# Substitutions in a minibinder against a Burkholderiales helix-turn-helix protein

The target is a helix-turn-helix protein from Burkholderiales.

Target sequence: MKERPSPRKGSPSAESKRHFAGTDNPRHLRIINALQVRPRPREDVDRISGASNGPELIAELRRRGLDVPCSRTPCIDKDGFEVLRGIYHLTDSDKARLCAWLARRAKGGRP

Starting binder sequence: SEEEEEEEMLELMKKMSEKEKIRFQFIQNSINVLKWMIEKGKATEEIKEALEAAKEKKQKFIDAVENQ

All structures and binding effects described here are computed estimates that would need confirmation by experiment.

Round 1. The first substitution is Leu10Phe, in the binder's first helix. It is predicted to hurt binding. Neither leucine nor phenylalanine makes steady contact with the target, so the contacts do not explain the loss. The starting binder remains the parent sequence, the best design so far.

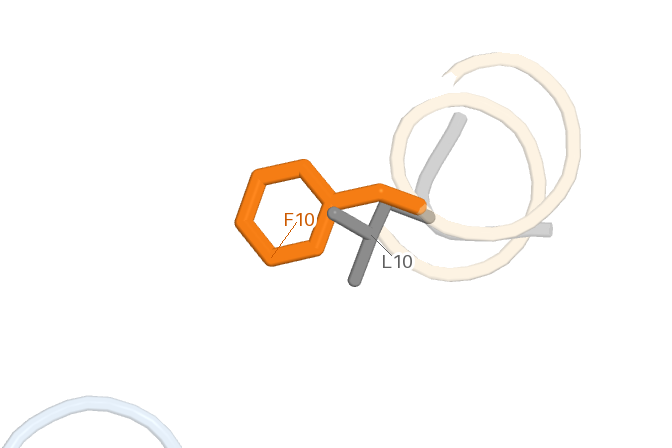
Leu10Phe, with no target residue near enough to draw; close-ups show old side chains in gray, new ones in orange and target residues in blue. These views use one predicted model apiece and draw its polar contacts as dashes; the text goes by what most predictions agree on, which may be fewer bonds.

Round 2. The Glu3Gln substitution is predicted to be about neutral for affinity. It removes a charge from the first helix, at a position with no lasting target contact before or after. Glu3 stays.

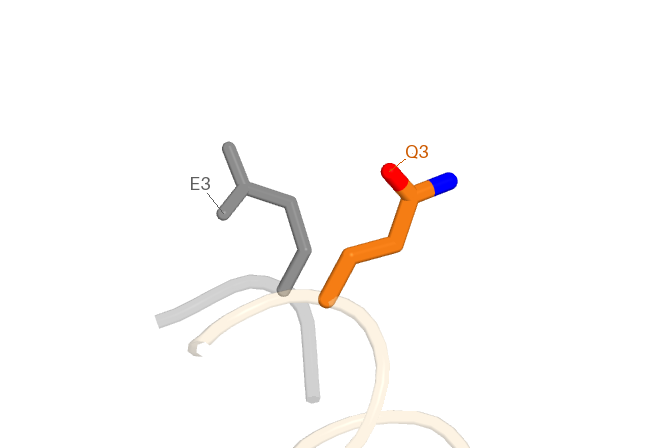
Glu3Gln, with the old binder laid onto the new pose and no target residue near enough to draw.

Round 3. Should Glu6Gln + Phe26Trp be adopted, the target is expected to be held far more weakly. In the parent sequence, Glu6 forms salt bridges with target Arg38 and Arg40, while Phe26, in the second helix, rests against target Leu29, Trp101, Leu102 and Arg105. The variant cannot be placed reliably on the target. Lost charge or added bulk could be responsible, and the pair is discarded.

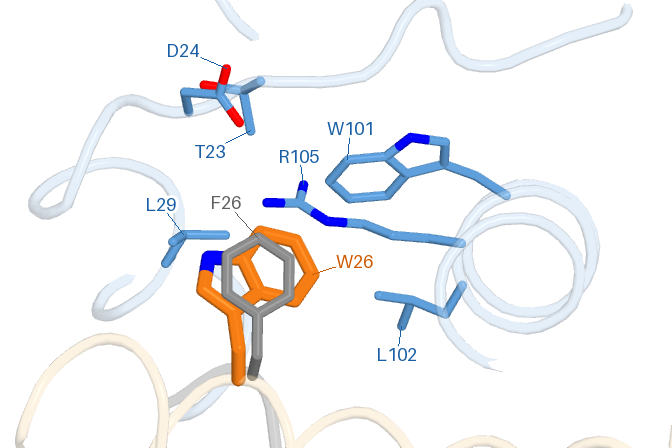
Phe26Trp with target Leu29, Trp101, Leu102 and Arg105.

Round 4. The Lys40Arg variant shows reduced predicted binding. Both residues form a salt bridge from the second helix to target Asp92, so the contacts offer no clear cause. Lys40 is retained.

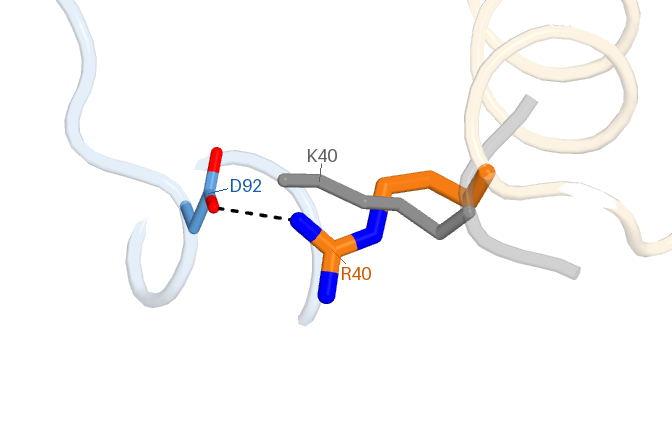
Lys40Arg with target Asp92.

Round 5. Next is Met37Trp, in the second helix. It hurts modelled binding. Tryptophan lies against target Cys99, as methionine does, and finds no additional partner. A rigid aromatic ring may fit here less well than a flexible chain, and Met37 stays.

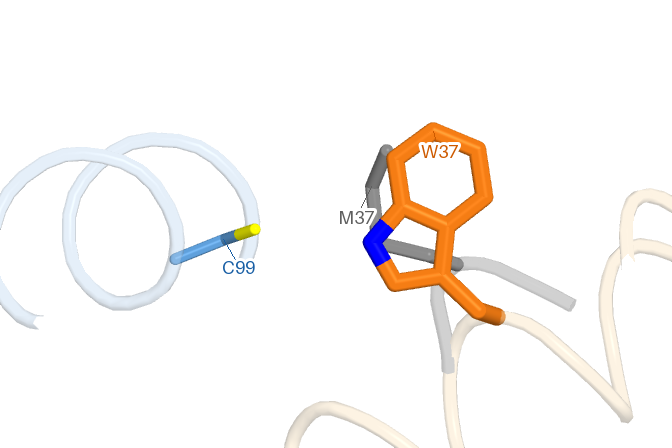
Met37Trp with target Cys99.

Round 6. The Glu6Gln substitution alone greatly reduces predicted affinity. Again, no reliable binding arrangement emerges, so this change is enough to produce a loss like that in round 3. Glutamine is similar in size to glutamate but neutral, which suggests that the charge pairing with target Arg38 and Arg40 anchors the first helix. Glu6 is kept.

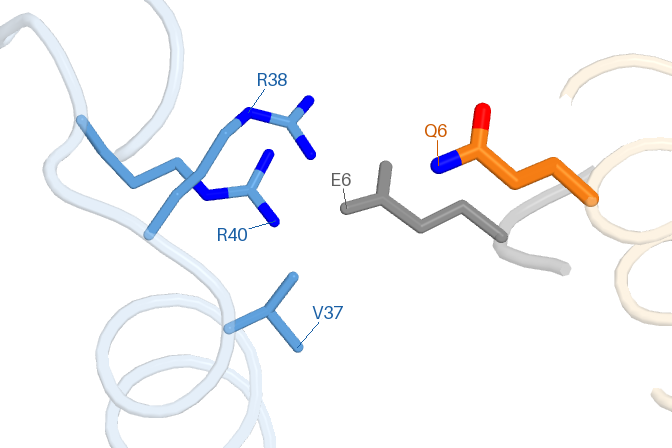
Glu6Gln, laid onto the earlier design's pose, with target Val37, Arg38 and Arg40.

Round 7. With Gln28Leu, the target is predicted to be held more tightly. Gln28, in the second helix, touches target Asn33, whereas leucine has no steady partner. The binder shifts: its Ile22 moves from target Pro26 to Arg30, its Gln25 moves from target Arg30 to Asn33, and its Asn29 gains packing against target Gln36. Binder Asn32 loses its hydrogen bond to target Asn33. The benefit is probably indirect, arising from this repositioning. The variant becomes the parent sequence.

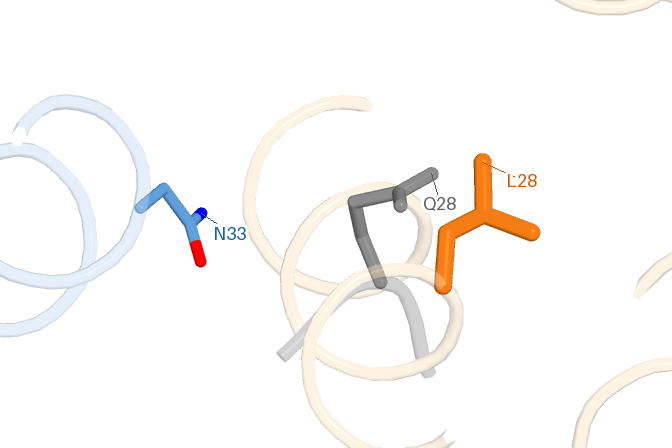
Gln28Leu with target Asn33.

Round 8. The Met37Phe variant shows sharply reduced computed binding. Methionine now touches target Ala96 and Cys99, but phenylalanine keeps only Cys99, and the binder sits differently. As with tryptophan, an aromatic ring seems poorly suited to this spot on the target helix. Met37 remains.

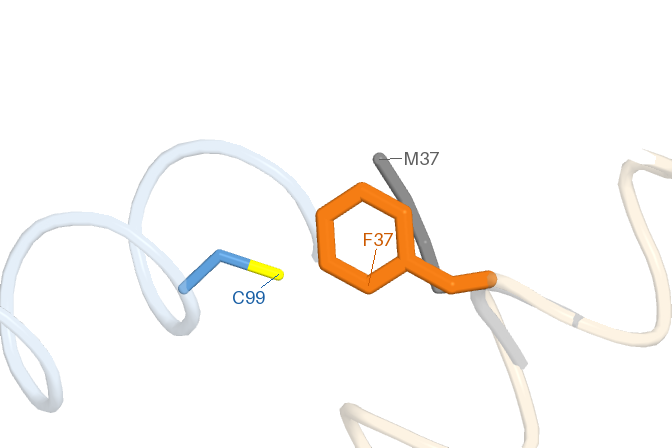
Met37Phe with target Cys99, the old binder laid onto the new pose.

Round 9. Ser30Ala alters the middle of the second helix. It leaves predicted binding about the same. Serine rests on target Leu102, which the smaller alanine only grazes. The binder shifts, returning its Ile22 to target Pro26 and its Gln25 to target Leu29 and Arg30, while its Asn29 loses a hydrogen bond to target Asn33. These exchanges appear to balance, and Ser30 stays.

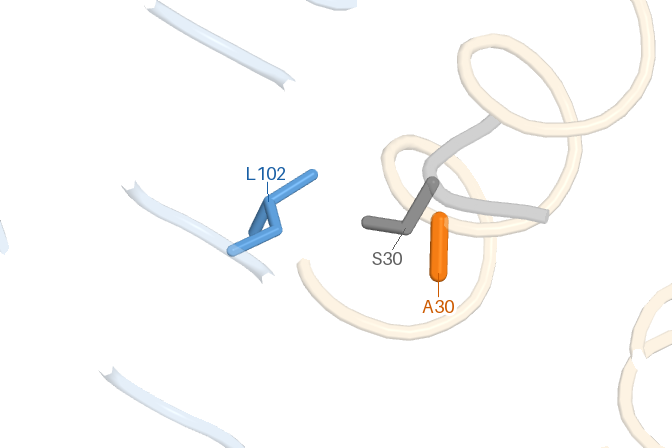
Ser30Ala with target Leu102.

Round 10. The Glu18Arg + Phe26Ile substitutions together enhance predicted affinity. Near the start of the second helix, Glu18 has no steady partner, whereas arginine lies against target Pro26. Isoleucine keeps the hydrophobic contacts of Phe26 with target Leu29, Trp101 and Leu102, and also reaches Arg105. The binder shifts, giving up some second-helix contacts with target Arg30 and Asn33 but gaining salt bridges from its Glu2 to target Arg38 and from its Glu6 to target Arg40 and Arg47. Neither substitution can be credited separately, and both enter the parent sequence.

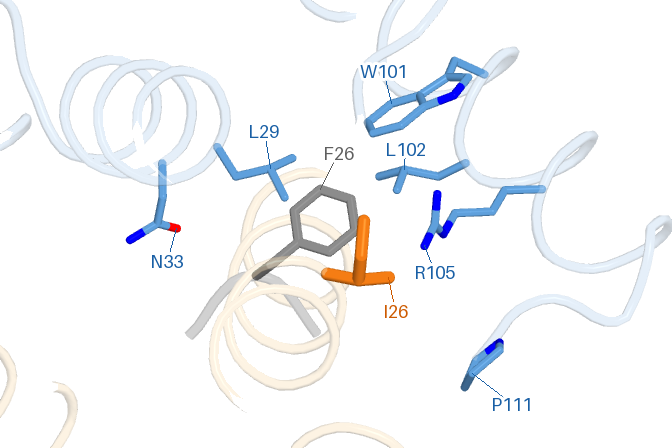
Phe26Ile with target Leu29, Asn33, Trp101, Leu102 and Arg105.

Round 11. Should Glu6Arg + Met37Leu be adopted, the modelled hold on the target becomes far weaker. In the parent sequence, Glu6 pairs with target Arg40 and Arg47, and Met37 touches target Cys99. The variant finds no dependable placement. Repulsion between arginines is a likely cause, consistent with round 6, although the effect of leucine is not isolated. Neither change is kept.

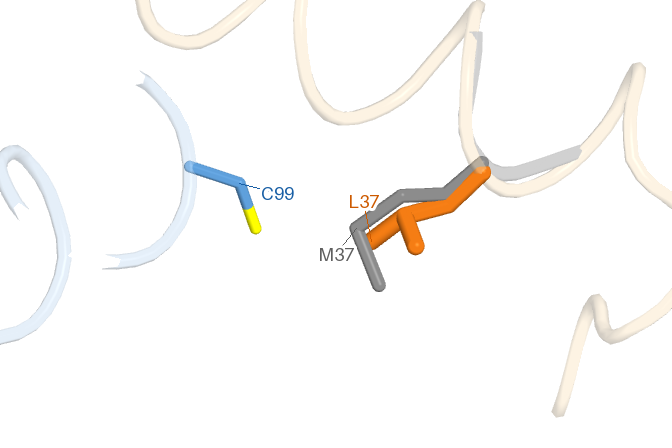
Met37Leu, laid onto the earlier design's pose, with target Cys99.

Round 12. The Gln25Gly variant shows improved predicted binding. Gln25, in the second helix, lies against target Leu29 and Arg30, while glycine only brushes Leu29. Binder Glu6 gains contact with target Ile48, binder Lys21 meets target Pro26, and binder Asn29 gains a hydrogen bond to the backbone of target Leu29. Binder Arg23 loses contact with target Pro111. Glycine usually destabilizes helices, but removing the side chain may let this one settle closer to the target. The variant becomes the parent sequence.

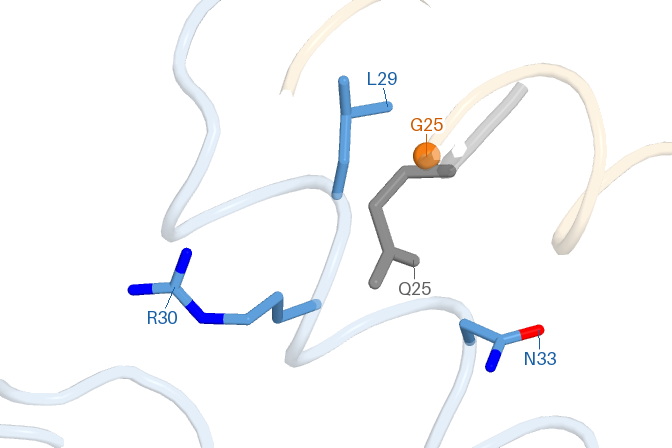
Gln25Gly with target Leu29, Arg30 and Asn33.

Round 13. Next is Ser30Ile. It makes little difference to computed binding. Isoleucine packs against target Leu102, which serine now scarcely reaches, but binder Met37 loses contact with target Cys99. The added hydrophobic surface brings no apparent net benefit, and Ser30 is retained.

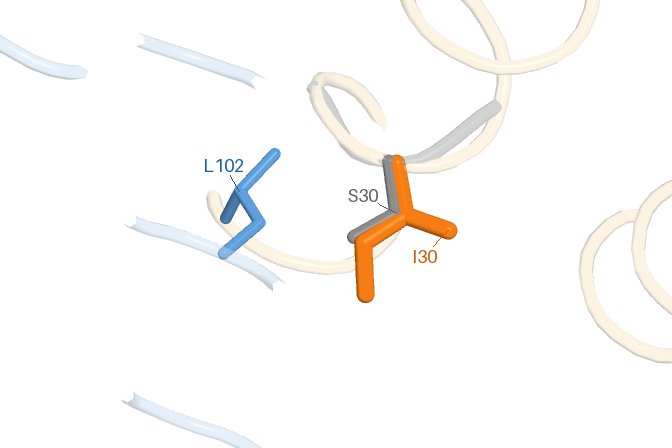
Ser30Ile with target Leu102.

Round 14. The Ile22Met substitution is roughly neutral for predicted affinity. Methionine preserves the second helix's contacts with target Asp24 and Leu29 but lacks isoleucine's contact with Pro26. Binder Arg18 also loses a hydrogen bond to the backbone of target Asp24. The site appears to accept either hydrophobic shape, and Ile22 stays.

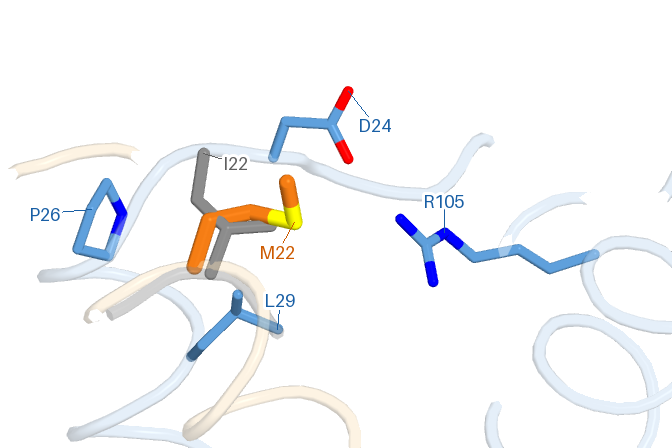
Ile22Met with target Asp24, Pro26, Leu29 and Arg105.

Round 15. With Ile26Trp, the target is expected to be held much more weakly. Tryptophan retains contact with target Trp101, Leu102 and Arg105 but loses Leu29. Binder Glu6 separates from target Ile48, and binder Arg18 and Asn29 lose hydrogen bonds to the backbone of target Asp24 and Leu29, respectively. The large ring plausibly props the helix away from the surface. Ile26 is kept.

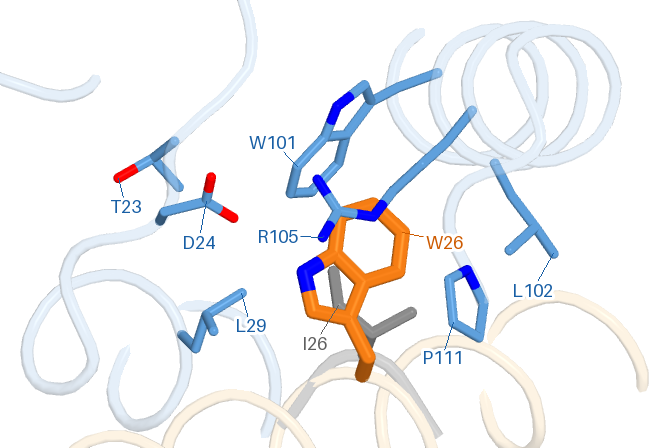
Ile26Trp with target Asp24, Leu29, Trp101, Leu102 and Arg105.

Round 16. The Asn29Leu variant shows essentially unchanged predicted binding. Asparagine, in the second helix, hydrogen-bonds to target Leu29, Asn33 and Gln36. Leucine keeps a backbone hydrogen bond to target Asn33 and instead packs against Gln36, Trp101 and Leu102. Binder Gly25 gains a backbone hydrogen bond to target Asn33, while binder Val33 loses one to target Gln36. Hydrophobic packing seems to offset the lost polar contacts, and Asn29 stays.

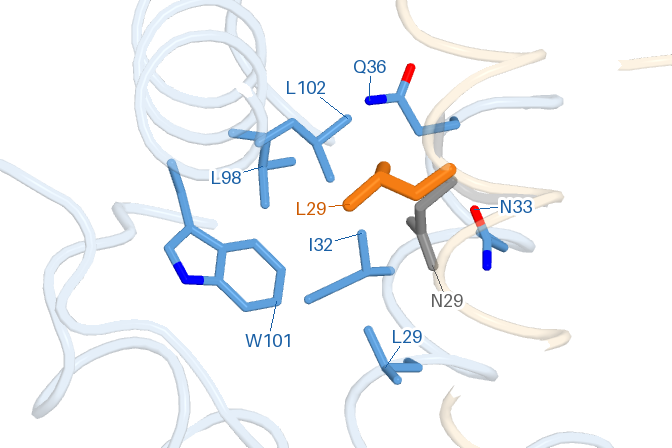
Asn29Leu with target Leu29, Asn33, Gln36, Trp101 and Leu102.

Round 17. Glu7Gln + Asn32His changes both the first and second helices. The combination badly hurts modelled binding. Glutamine loses the salt bridge from Glu7 to target Arg47. Asn32 hydrogen-bonds to target Asn33 and touches Gln36, whereas histidine lies against target Leu29, Trp101, Leu102 and Arg105 in a different binding arrangement. Either substitution could drive this displacement, and both are discarded.

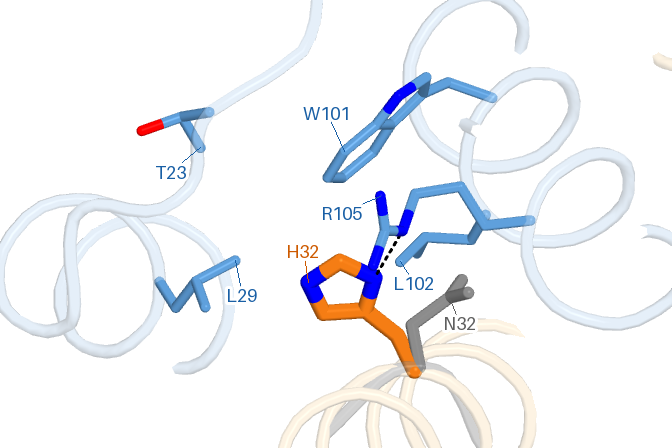
Asn32His with target Leu29, Trp101, Leu102 and Arg105, the old binder laid onto the new pose.

Round 18. The Ser30Glu substitution is about neutral for predicted affinity. Glutamate makes fuller contact with target Leu102 than serine does, but forms no salt bridge. Together with the alanine and isoleucine results, this suggests a tolerant position. Ser30 remains.

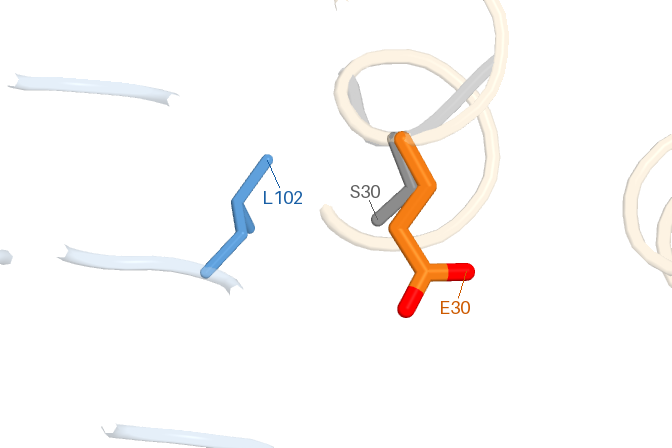
Ser30Glu with target Leu102.

The best design is the parent sequence established in round 12, carrying Glu18Arg + Gln25Gly + Phe26Ile + Gln28Leu. Its predicted binding is far better than that of the starting binder, and its interface is modelled with confidence.

Final binder sequence: SEEEEEEEMLELMKKMSRKEKIRFGIILNSINVLKWMIEKGKATEEIKEALEAAKEKKQKFIDAVENQ

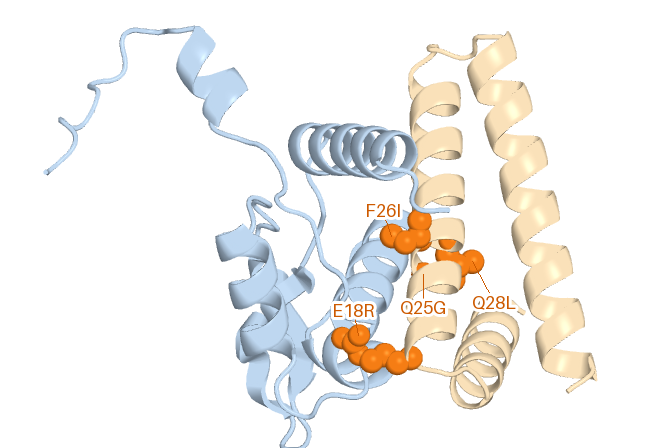
The final complex, with the target in pale blue, the binder in pale orange and side chains that differ from the start as orange spheres.

The predictions favor an acidic first helix, with binder Glu2, Glu6 and Glu7 facing target Arg38, Arg40 and Arg47. The evidence is strongest for Glu6, where removing the charge alone is very costly.

Along the second helix, they favor a hydrophobic residue of moderate size at position 26, against target Leu29, Trp101, Leu102 and Arg105. Isoleucine serves there, although it enters only together with Arg18 beside target Pro26. Glycine is preferred to glutamine at position 25, and leucine to glutamine at 28, both apparently through indirect effects. Methionine suits position 37 against target Cys99, and lysine suits position 40 opposite target Asp92.

Binder Asn29 and Asn32 supply hydrogen bonds around target Asn33 and Gln36, though leucine is tolerated at 29. Binder Val33 covers target Cys99 and Leu102, and binder Trp36 covers target Asp92, Lys95 and Ala96, but neither is varied. Positions 3, 22 and 30 accept the alternatives tried.

The predictions argue against losing the negative charge at position 6, and against tryptophan at 26, tryptophan or phenylalanine at 37, phenylalanine at 10 and arginine at 40.